# Designing a minibinder for a rhodanese domain-containing protein

The target is a rhodanese domain-containing protein from Ophiocordyceps australis.

Target sequence: MSAVAHSKPGTPAWKSMPEPQASCHRLEAADVVQLLESHASLGPHSSHRSFLIVDVRGVEWGGGAVATSINLPAHTLYQTRGAVYQLCKQAGVSTIIFYCDGSSGQSQTCAGWMQDYMDALGDGSITAAVLKGGIRSWQRTYGRRMMDCYDGKFWAERSS

Starting binder sequence: DDDDDDDDDDEDEQFRRIALAQLRYYAEYGDEEMLYALIKLLRLLSPEFDEDGEEALREFRRR

Every structure and every change in binding described here is a prediction, not a measurement.

## Design 1: Glu33→Val, Leu41→Thr, Leu44→Tyr

What do these mutations in the binder's second helix do?

Prediction: The design ranks far lower than the start and has no reliable docked position. Originally, binder Glu33 hydrogen-bonds to target His75, while the two leucines cover a hydrophobic patch formed by target Leu52, Ile70, Val84 and Leu87. Valine cannot make that bond, and polar threonine may suit the patch poorly.

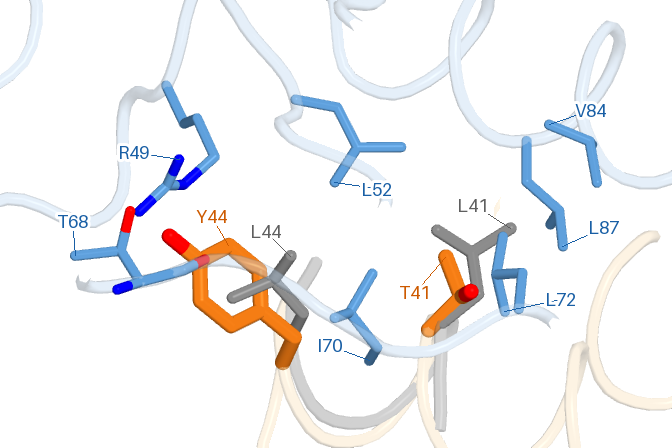
Binder Leu44→Tyr and Leu41→Thr near target Leu52, Ile70, Val84 and Leu87, with old side chains gray, new ones orange and target residues blue. Only one of the repeated predictions is pictured each time, with dashes for its possible hydrogen bonds; the text counts only contacts that most of the models share.

## Design 2: Ala19→Leu, Met34→Tyr, Leu45→Phe

How does the binder fare with larger side chains in its first two helices?

Prediction: It comes out far behind, with its placement uncertain. In the start, binder Ala19 only grazes target Leu87, Met34 rests on target Thr76, Gln79 and Thr80, and Leu45 meets target Leu87 and Ala91. The added bulk may crowd the area around Leu87.

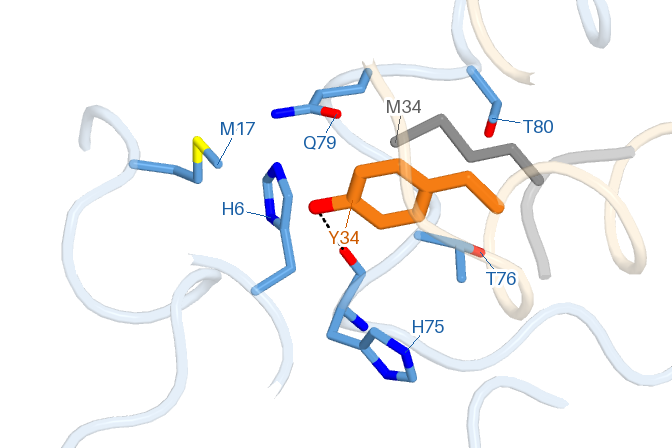
Binder Met34→Tyr near target Thr76, Gln79 and Thr80.

## Design 3: Met34→Leu, Leu41→Met, Leu42→Tyr

What if the second helix gets a different set of largely hydrophobic residues?

Prediction: Predicted affinity is much lower, and no convincing complex emerges. Binder Leu41 and Leu42 both lie against target Leu87 in the start, so shape may matter there as well as hydrophobicity.

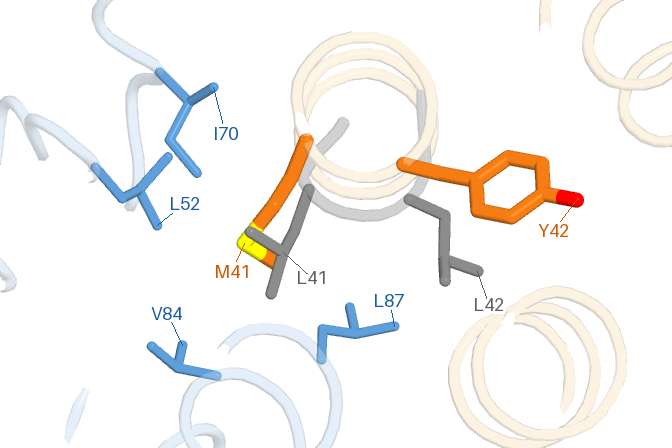
Binder Leu41→Met and Leu42→Tyr near target Leu52, Val84 and Leu87.

## Design 4: Met34→Tyr, Leu38→Val

What comes of enlarging one second-helix residue and shrinking another?

Prediction: The pair is predicted to be harmful, so the start remains the current lead. Binder Tyr34 keeps methionine's contacts and adds a hydrogen bond to target Gln79. Val38, like the leucine before it, just brushes target Ala83 and Leu87. These contacts do not explain the drop.

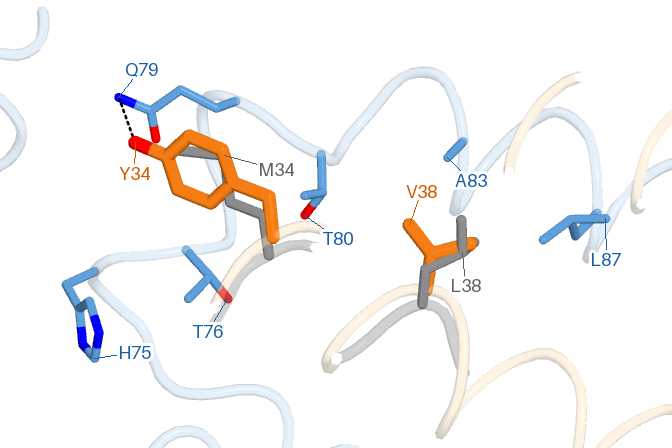
Binder Met34→Tyr and Leu38→Val near target Gln79, Thr80, Ala83 and Leu87.

## Design 5: Glu33→Met, Met34→Arg

What happens when the beginning of the second helix trades a negative charge for a positive one?

Prediction: The design ranks far lower, and its binding mode is unresolved. Methionine is a poor substitute for binder Glu33 as a hydrogen-bond partner of target His75, and Arg34 brings charge where methionine lay against target Thr76 and Thr80. Either could be responsible.

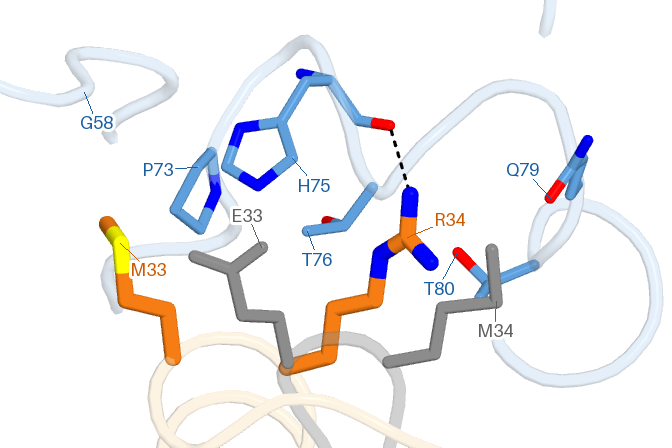
Binder Met34→Arg and Glu33→Met near target His75, Thr76 and Gln79.

## Design 6: Ile18→Val, Glu33→Lys

How does a smaller first-helix residue combine with a charge reversal in the second helix?

Prediction: The combination is predicted to be very harmful, and the model cannot place the binder with confidence. Valine may shorten binder Ile18's reach to target Gln90, and lysine cannot accept a hydrogen bond from target His75 as glutamate can.

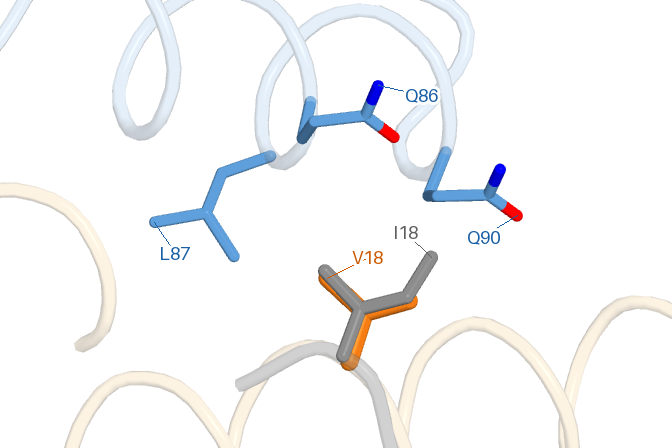
Binder Ile18→Val near target Gln86, Leu87 and Gln90.

## Design 7: Ala37→Asn, Lys40→Arg, Leu41→Val

What does reworking the middle of the second helix do?

Prediction: This design comes out ahead and becomes the current lead. Binder Ala37 hardly reached the target, whereas Asn37 sits against target Leu72 and hydrogen-bonds to Thr76 and Thr80, whose hydroxyls suit an amide. Binder Val41 gives up target Leu52, gains Ile70 and Leu72, and keeps Val84 and Leu87. Binder Arg40 retains lysine's bond to the target Asn71 backbone but loses the other Asn71 bond and the Ile70 contact. The new polar bonds are a plausible source of the gain, though no mutation is tested alone.

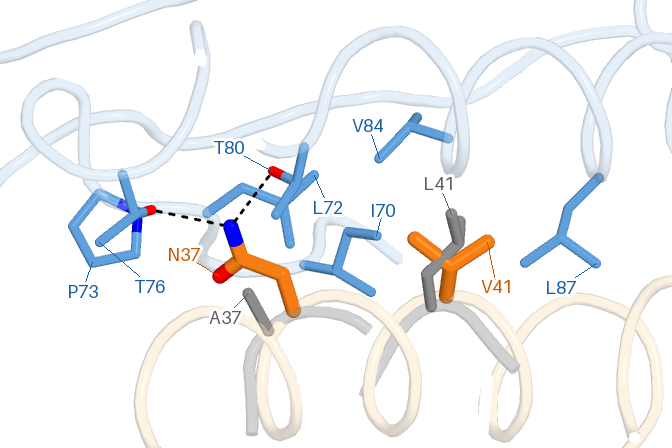
Binder Leu41→Val and Ala37→Asn near target Ile70, Leu72, Thr76 and Thr80.

## Design 8: Gln22→Met, Met34→Tyr

How does the current lead respond to a first-helix methionine and a second-helix tyrosine?

Prediction: Predicted affinity is far lower, with no dependable fit to the target. Binder Gln22 lies against target Ala83 and hydrogen-bonds to Gln86. Methionine lacks its amide, which may contribute; the part played by Tyr34 is unclear.

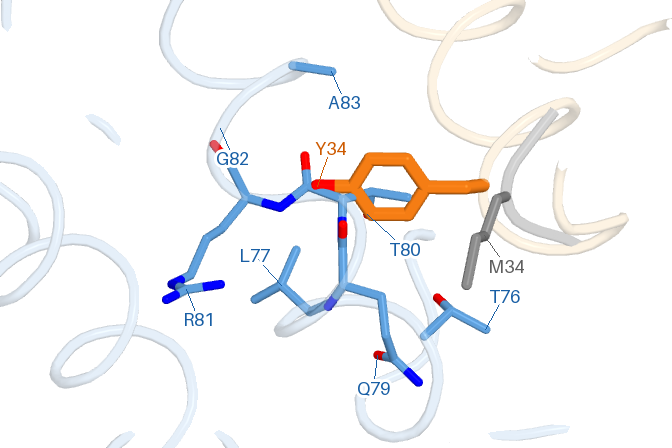
Binder Met34→Tyr near target Thr76, Gln79 and Thr80.

## Design 9: Ile18→Leu, Met34→Tyr

What if the same tyrosine accompanies a leucine in the first helix?

Prediction: The design ranks higher and takes over as the current lead. Binder Leu18 meets target Gln86 and Leu87, where isoleucine met Gln90, and binder Gln14 now hydrogen-bonds to Gln90. Binder Tyr34 keeps methionine's contacts with target Gln79 and Thr80, adds Thr76 and bonds to Gln79. This polar surface seems suited to a ring bearing a hydroxyl, but Tyr34 also appears in designs that rank lower, so its value may depend on its companions.

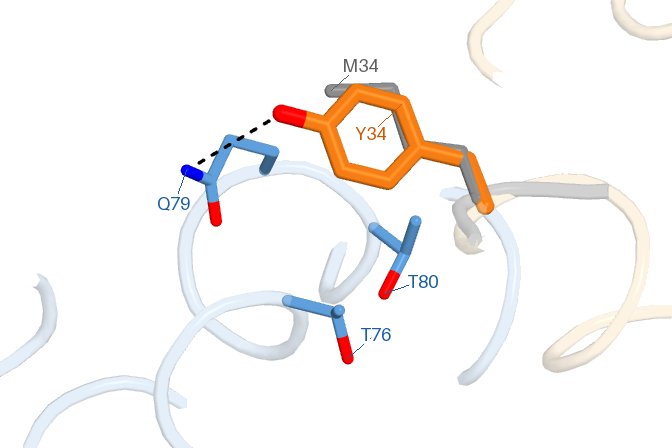
Binder Met34→Tyr beside target Thr76, Gln79 and Thr80.

## Design 10: Asn37→Val, Arg40→Phe, Leu44→Tyr

What does a more hydrophobic, aromatic second helix bring?

Prediction: It falls far behind the current lead and finds no clear position. Valine and phenylalanine side chains cannot reproduce the binder's hydrogen bonds to target Thr76, Thr80 and the Asn71 backbone. Tyrosine may also be too large where binder Leu44 meets target Arg49, Leu52 and Ile70.

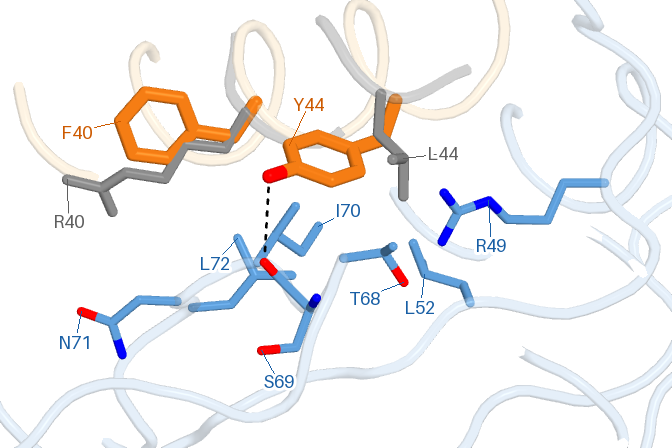
Binder Leu44→Tyr and Arg40→Phe near target Arg49, Leu52, Ile70 and Asn71.

## Design 11: Phe15→Met, Leu18→Arg, Leu38→Phe

What follows from two first-helix swaps and a new ring in the second helix?

Prediction: These mutations are predicted to be strongly harmful, leaving the docking in doubt. All three original binder residues lie on or near target Leu87. Arginine's charge or the bulk of Phe38 could disturb that nonpolar contact.

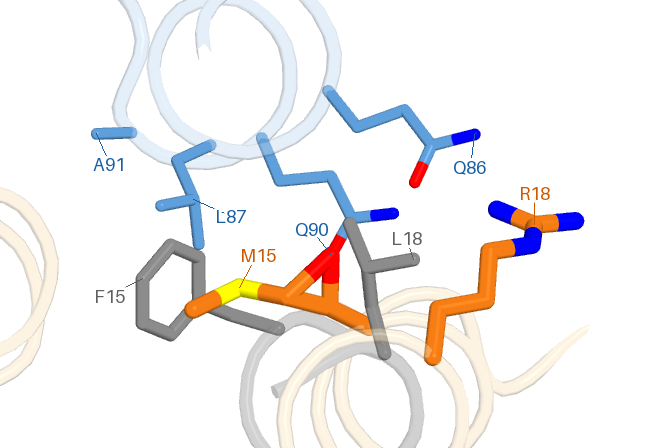
Binder Phe15→Met and Leu18→Arg near target Gln86, Leu87 and Gln90.

## Design 12: Glu11→Asn, Asp12→Glu

What do two polar substitutions early in the first helix do?

Prediction: The design ranks much lower and yields no trustworthy complex. In the current lead, binder Glu11 only skims target Gln90 and Asp12 makes no lasting contact, so the interface offers no explanation.

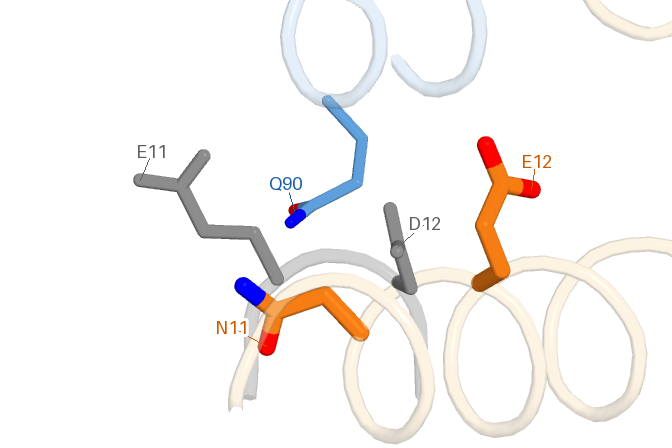
Binder Asp12→Glu and Glu11→Asn shown with target Gln90.

## Design 13: Phe15→Tyr, Gln22→Arg, Glu33→His

How do these mutations across the first two helices compare with the current lead?

Prediction: They come out far behind, without a settled binding mode. Binder Gln22 bonds to target Gln86 and the Ala83 backbone, and Glu33 to target His75; their replacements may not match that geometry. Tyr15 adds a hydroxyl where phenylalanine covers target Leu87, Gln90 and Ala91.

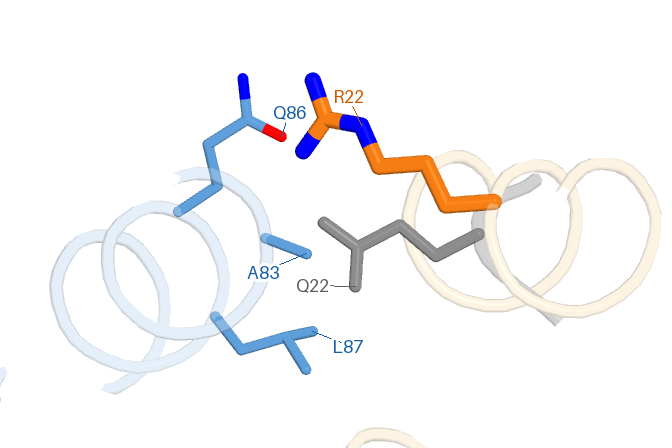
Binder Gln22→Arg near target Ala83, Gln86 and Leu87.

## Design 14: Asp9→Ser, Leu38→Val

What is the effect of slightly smaller residues in the first and second helices?

Prediction: Predicted affinity is far lower, and the binder's position is uncertain. Binder Asp9 has no stable target contact, and Leu38 scarcely reaches target Ala83 and Leu87. The cause is not evident from these contacts.

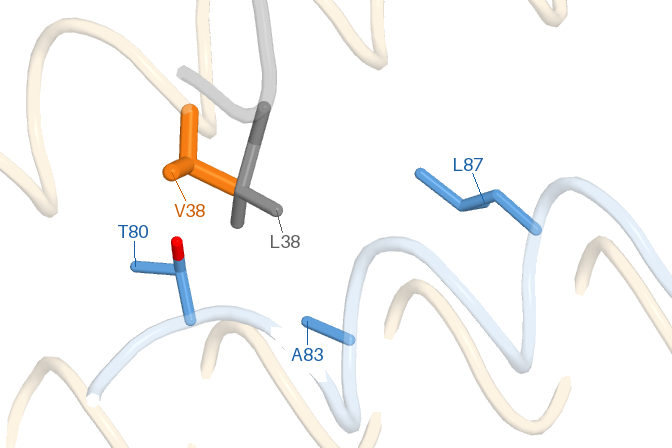
Binder Leu38→Val near target Thr80, Ala83 and Leu87.

## Design 15: Gln14→Met, Phe15→Gly, Gln22→Glu

What happens when the first helix loses a ring and two amides?

Prediction: The set is predicted to be harmless, ranking about level with the current lead, which stays. Binder Met14 loses the bond to target Gln90, Gly15 makes almost no contact, and Glu22 touches target Ala83 and Gln86 without glutamine's hydrogen bonds. Binder Leu18 loses its contacts too, but Ala19 now rests on target Gln86, Leu87 and Gln90. The helix may compensate by settling differently.

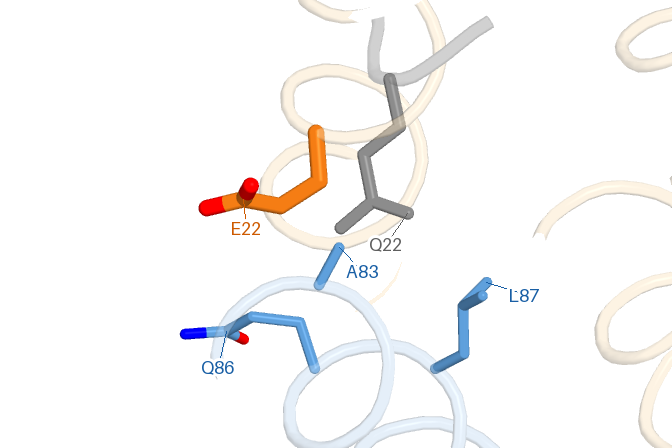
Binder Gln22→Glu near target Ala83, Gln86 and Leu87.

## Design 16: Arg40→Lys, Leu42→Ala, Leu45→Trp

What does moving bulk toward the end of the second helix do?

Prediction: The design ranks lower. Binder Trp45 packs against target Arg49, Ala91 and Val93, which leucine only grazed, and Lys40 keeps the bond to the target Asn71 backbone. However, binder Ala42 largely lets go of target Leu87, and binder Gln14 and Gln22 lose their hydrogen bonds. Those losses may outweigh the new contacts.

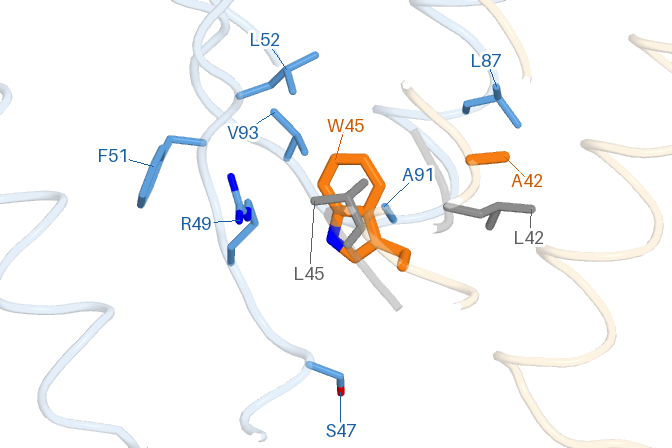
Binder Leu45→Trp and Leu42→Ala near target Arg49, Leu87, Ala91 and Val93.

## Design 17: Gln14→His, Glu33→Tyr, Arg40→Ile

How does the binder take to two rings and a branched side chain in place of flexible polar residues?

Prediction: It lands far behind, with no credible placement. The original binder residues hydrogen-bond to target Gln90, His75 and the Asn71 backbone, respectively. Isoleucine's side chain cannot do so, and the rings may be poorly positioned for it.

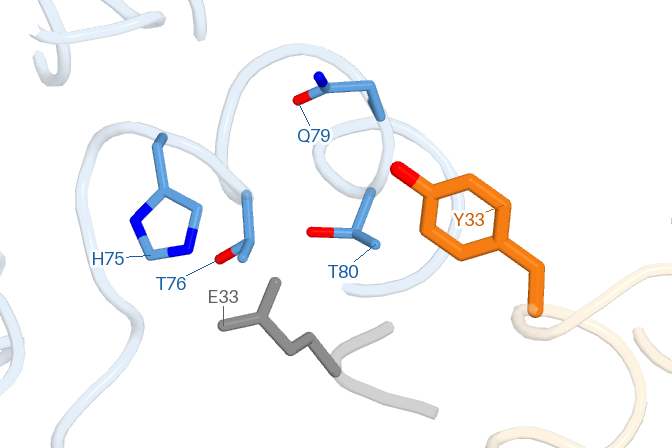
Binder Glu33→Tyr near target His75, Thr76 and Gln79.

## Design 18: Asp31→Thr, Leu38→Val, Glu59→Ala

What if a second-helix valine comes with the removal of acids from a loop and the third helix?

Prediction: The mutations are predicted to be helpful, making this the current lead. Binder positions 31 and 59 have no steady target contact before or after, and Val38 grazes target Ala83 and Leu87 as leucine did. Binder Asn37 gains packing against target Thr80. The benefit may be indirect, and since Val38 also appears in lower-ranking designs, it cannot take the credit.

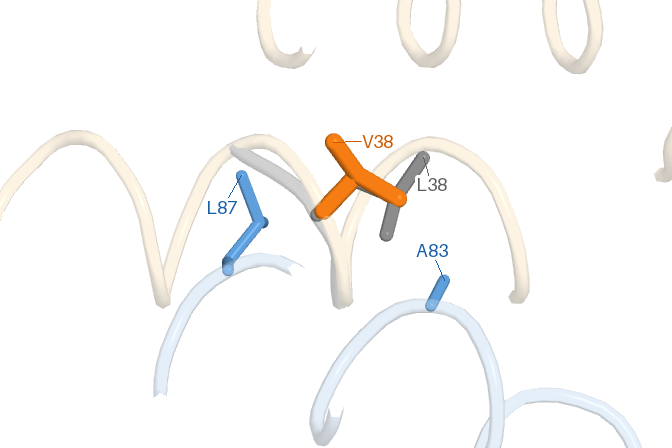
Binder Leu38→Val near target Ala83 and Leu87.

## Design 19: Gln22→Leu, Asp50→Ala

What do nonpolar replacements in the first and third helices do?

Prediction: The design ranks far lower and cannot be docked reliably. Leucine cannot make binder Gln22's hydrogen bonds to target Gln86 and the Ala83 backbone, while binder Asp50 has no consistent target contact. Design 15 loses those bonds without falling behind, so their loss is at most a partial explanation.

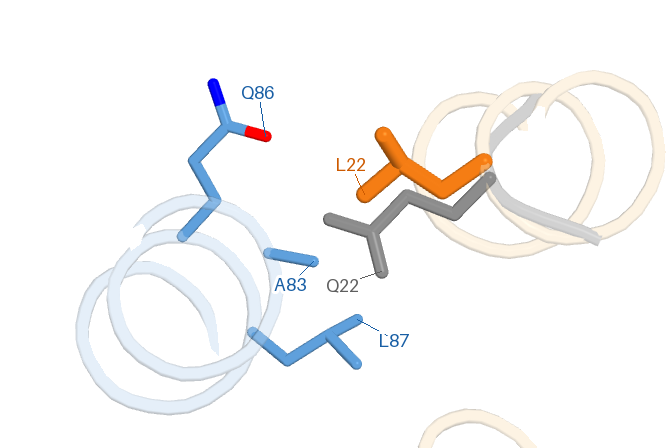
Binder Gln22→Leu near target Ala83, Gln86 and Leu87.

## What does this target want from a binder?

The best overall is design 18, which also carries the mutations of designs 7 and 9. Its predicted affinity is far higher than the start's, and its interface is modelled with confidence.

Final binder sequence: DDDDDDDDDDEDEQFRRLALAQLRYYAEYGTEEYLYNVIRVLRLLSPEFDEDGEEALRAFRRR

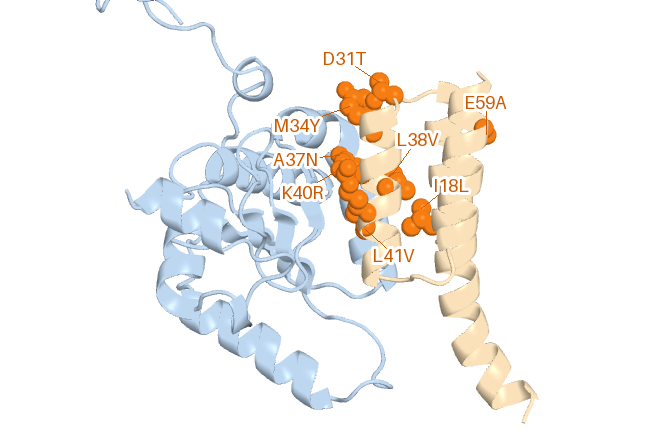
The final complex, with the target pale blue, the binder pale orange and side chains that differ from the start as orange spheres.

The predictions favor compact hydrophobic side chains, such as binder Val41, Leu42 and Leu44, over target Leu52, Ile70, Leu72 and Leu87. Binder Phe15 and Leu18 also cover target Leu87, although the first helix seems able to find another fit.

Around this patch, they favor hydrogen-bonding partners: binder Asn37 for target Thr76 and Thr80, Glu33 for target His75, Arg40 or lysine for the target Asn71 backbone, and Gln22 for target Gln86 and the Ala83 backbone. In some combinations, binder Tyr34 suits target Gln79.

The predictions argue against replacing Glu33, putting nonpolar residues at binder positions 22 or 40, stripping Asn37 of its amide, or adding large rings at 38, 42, 44 or 45. Every design changes several residues at once, so these preferences are inferred from combinations.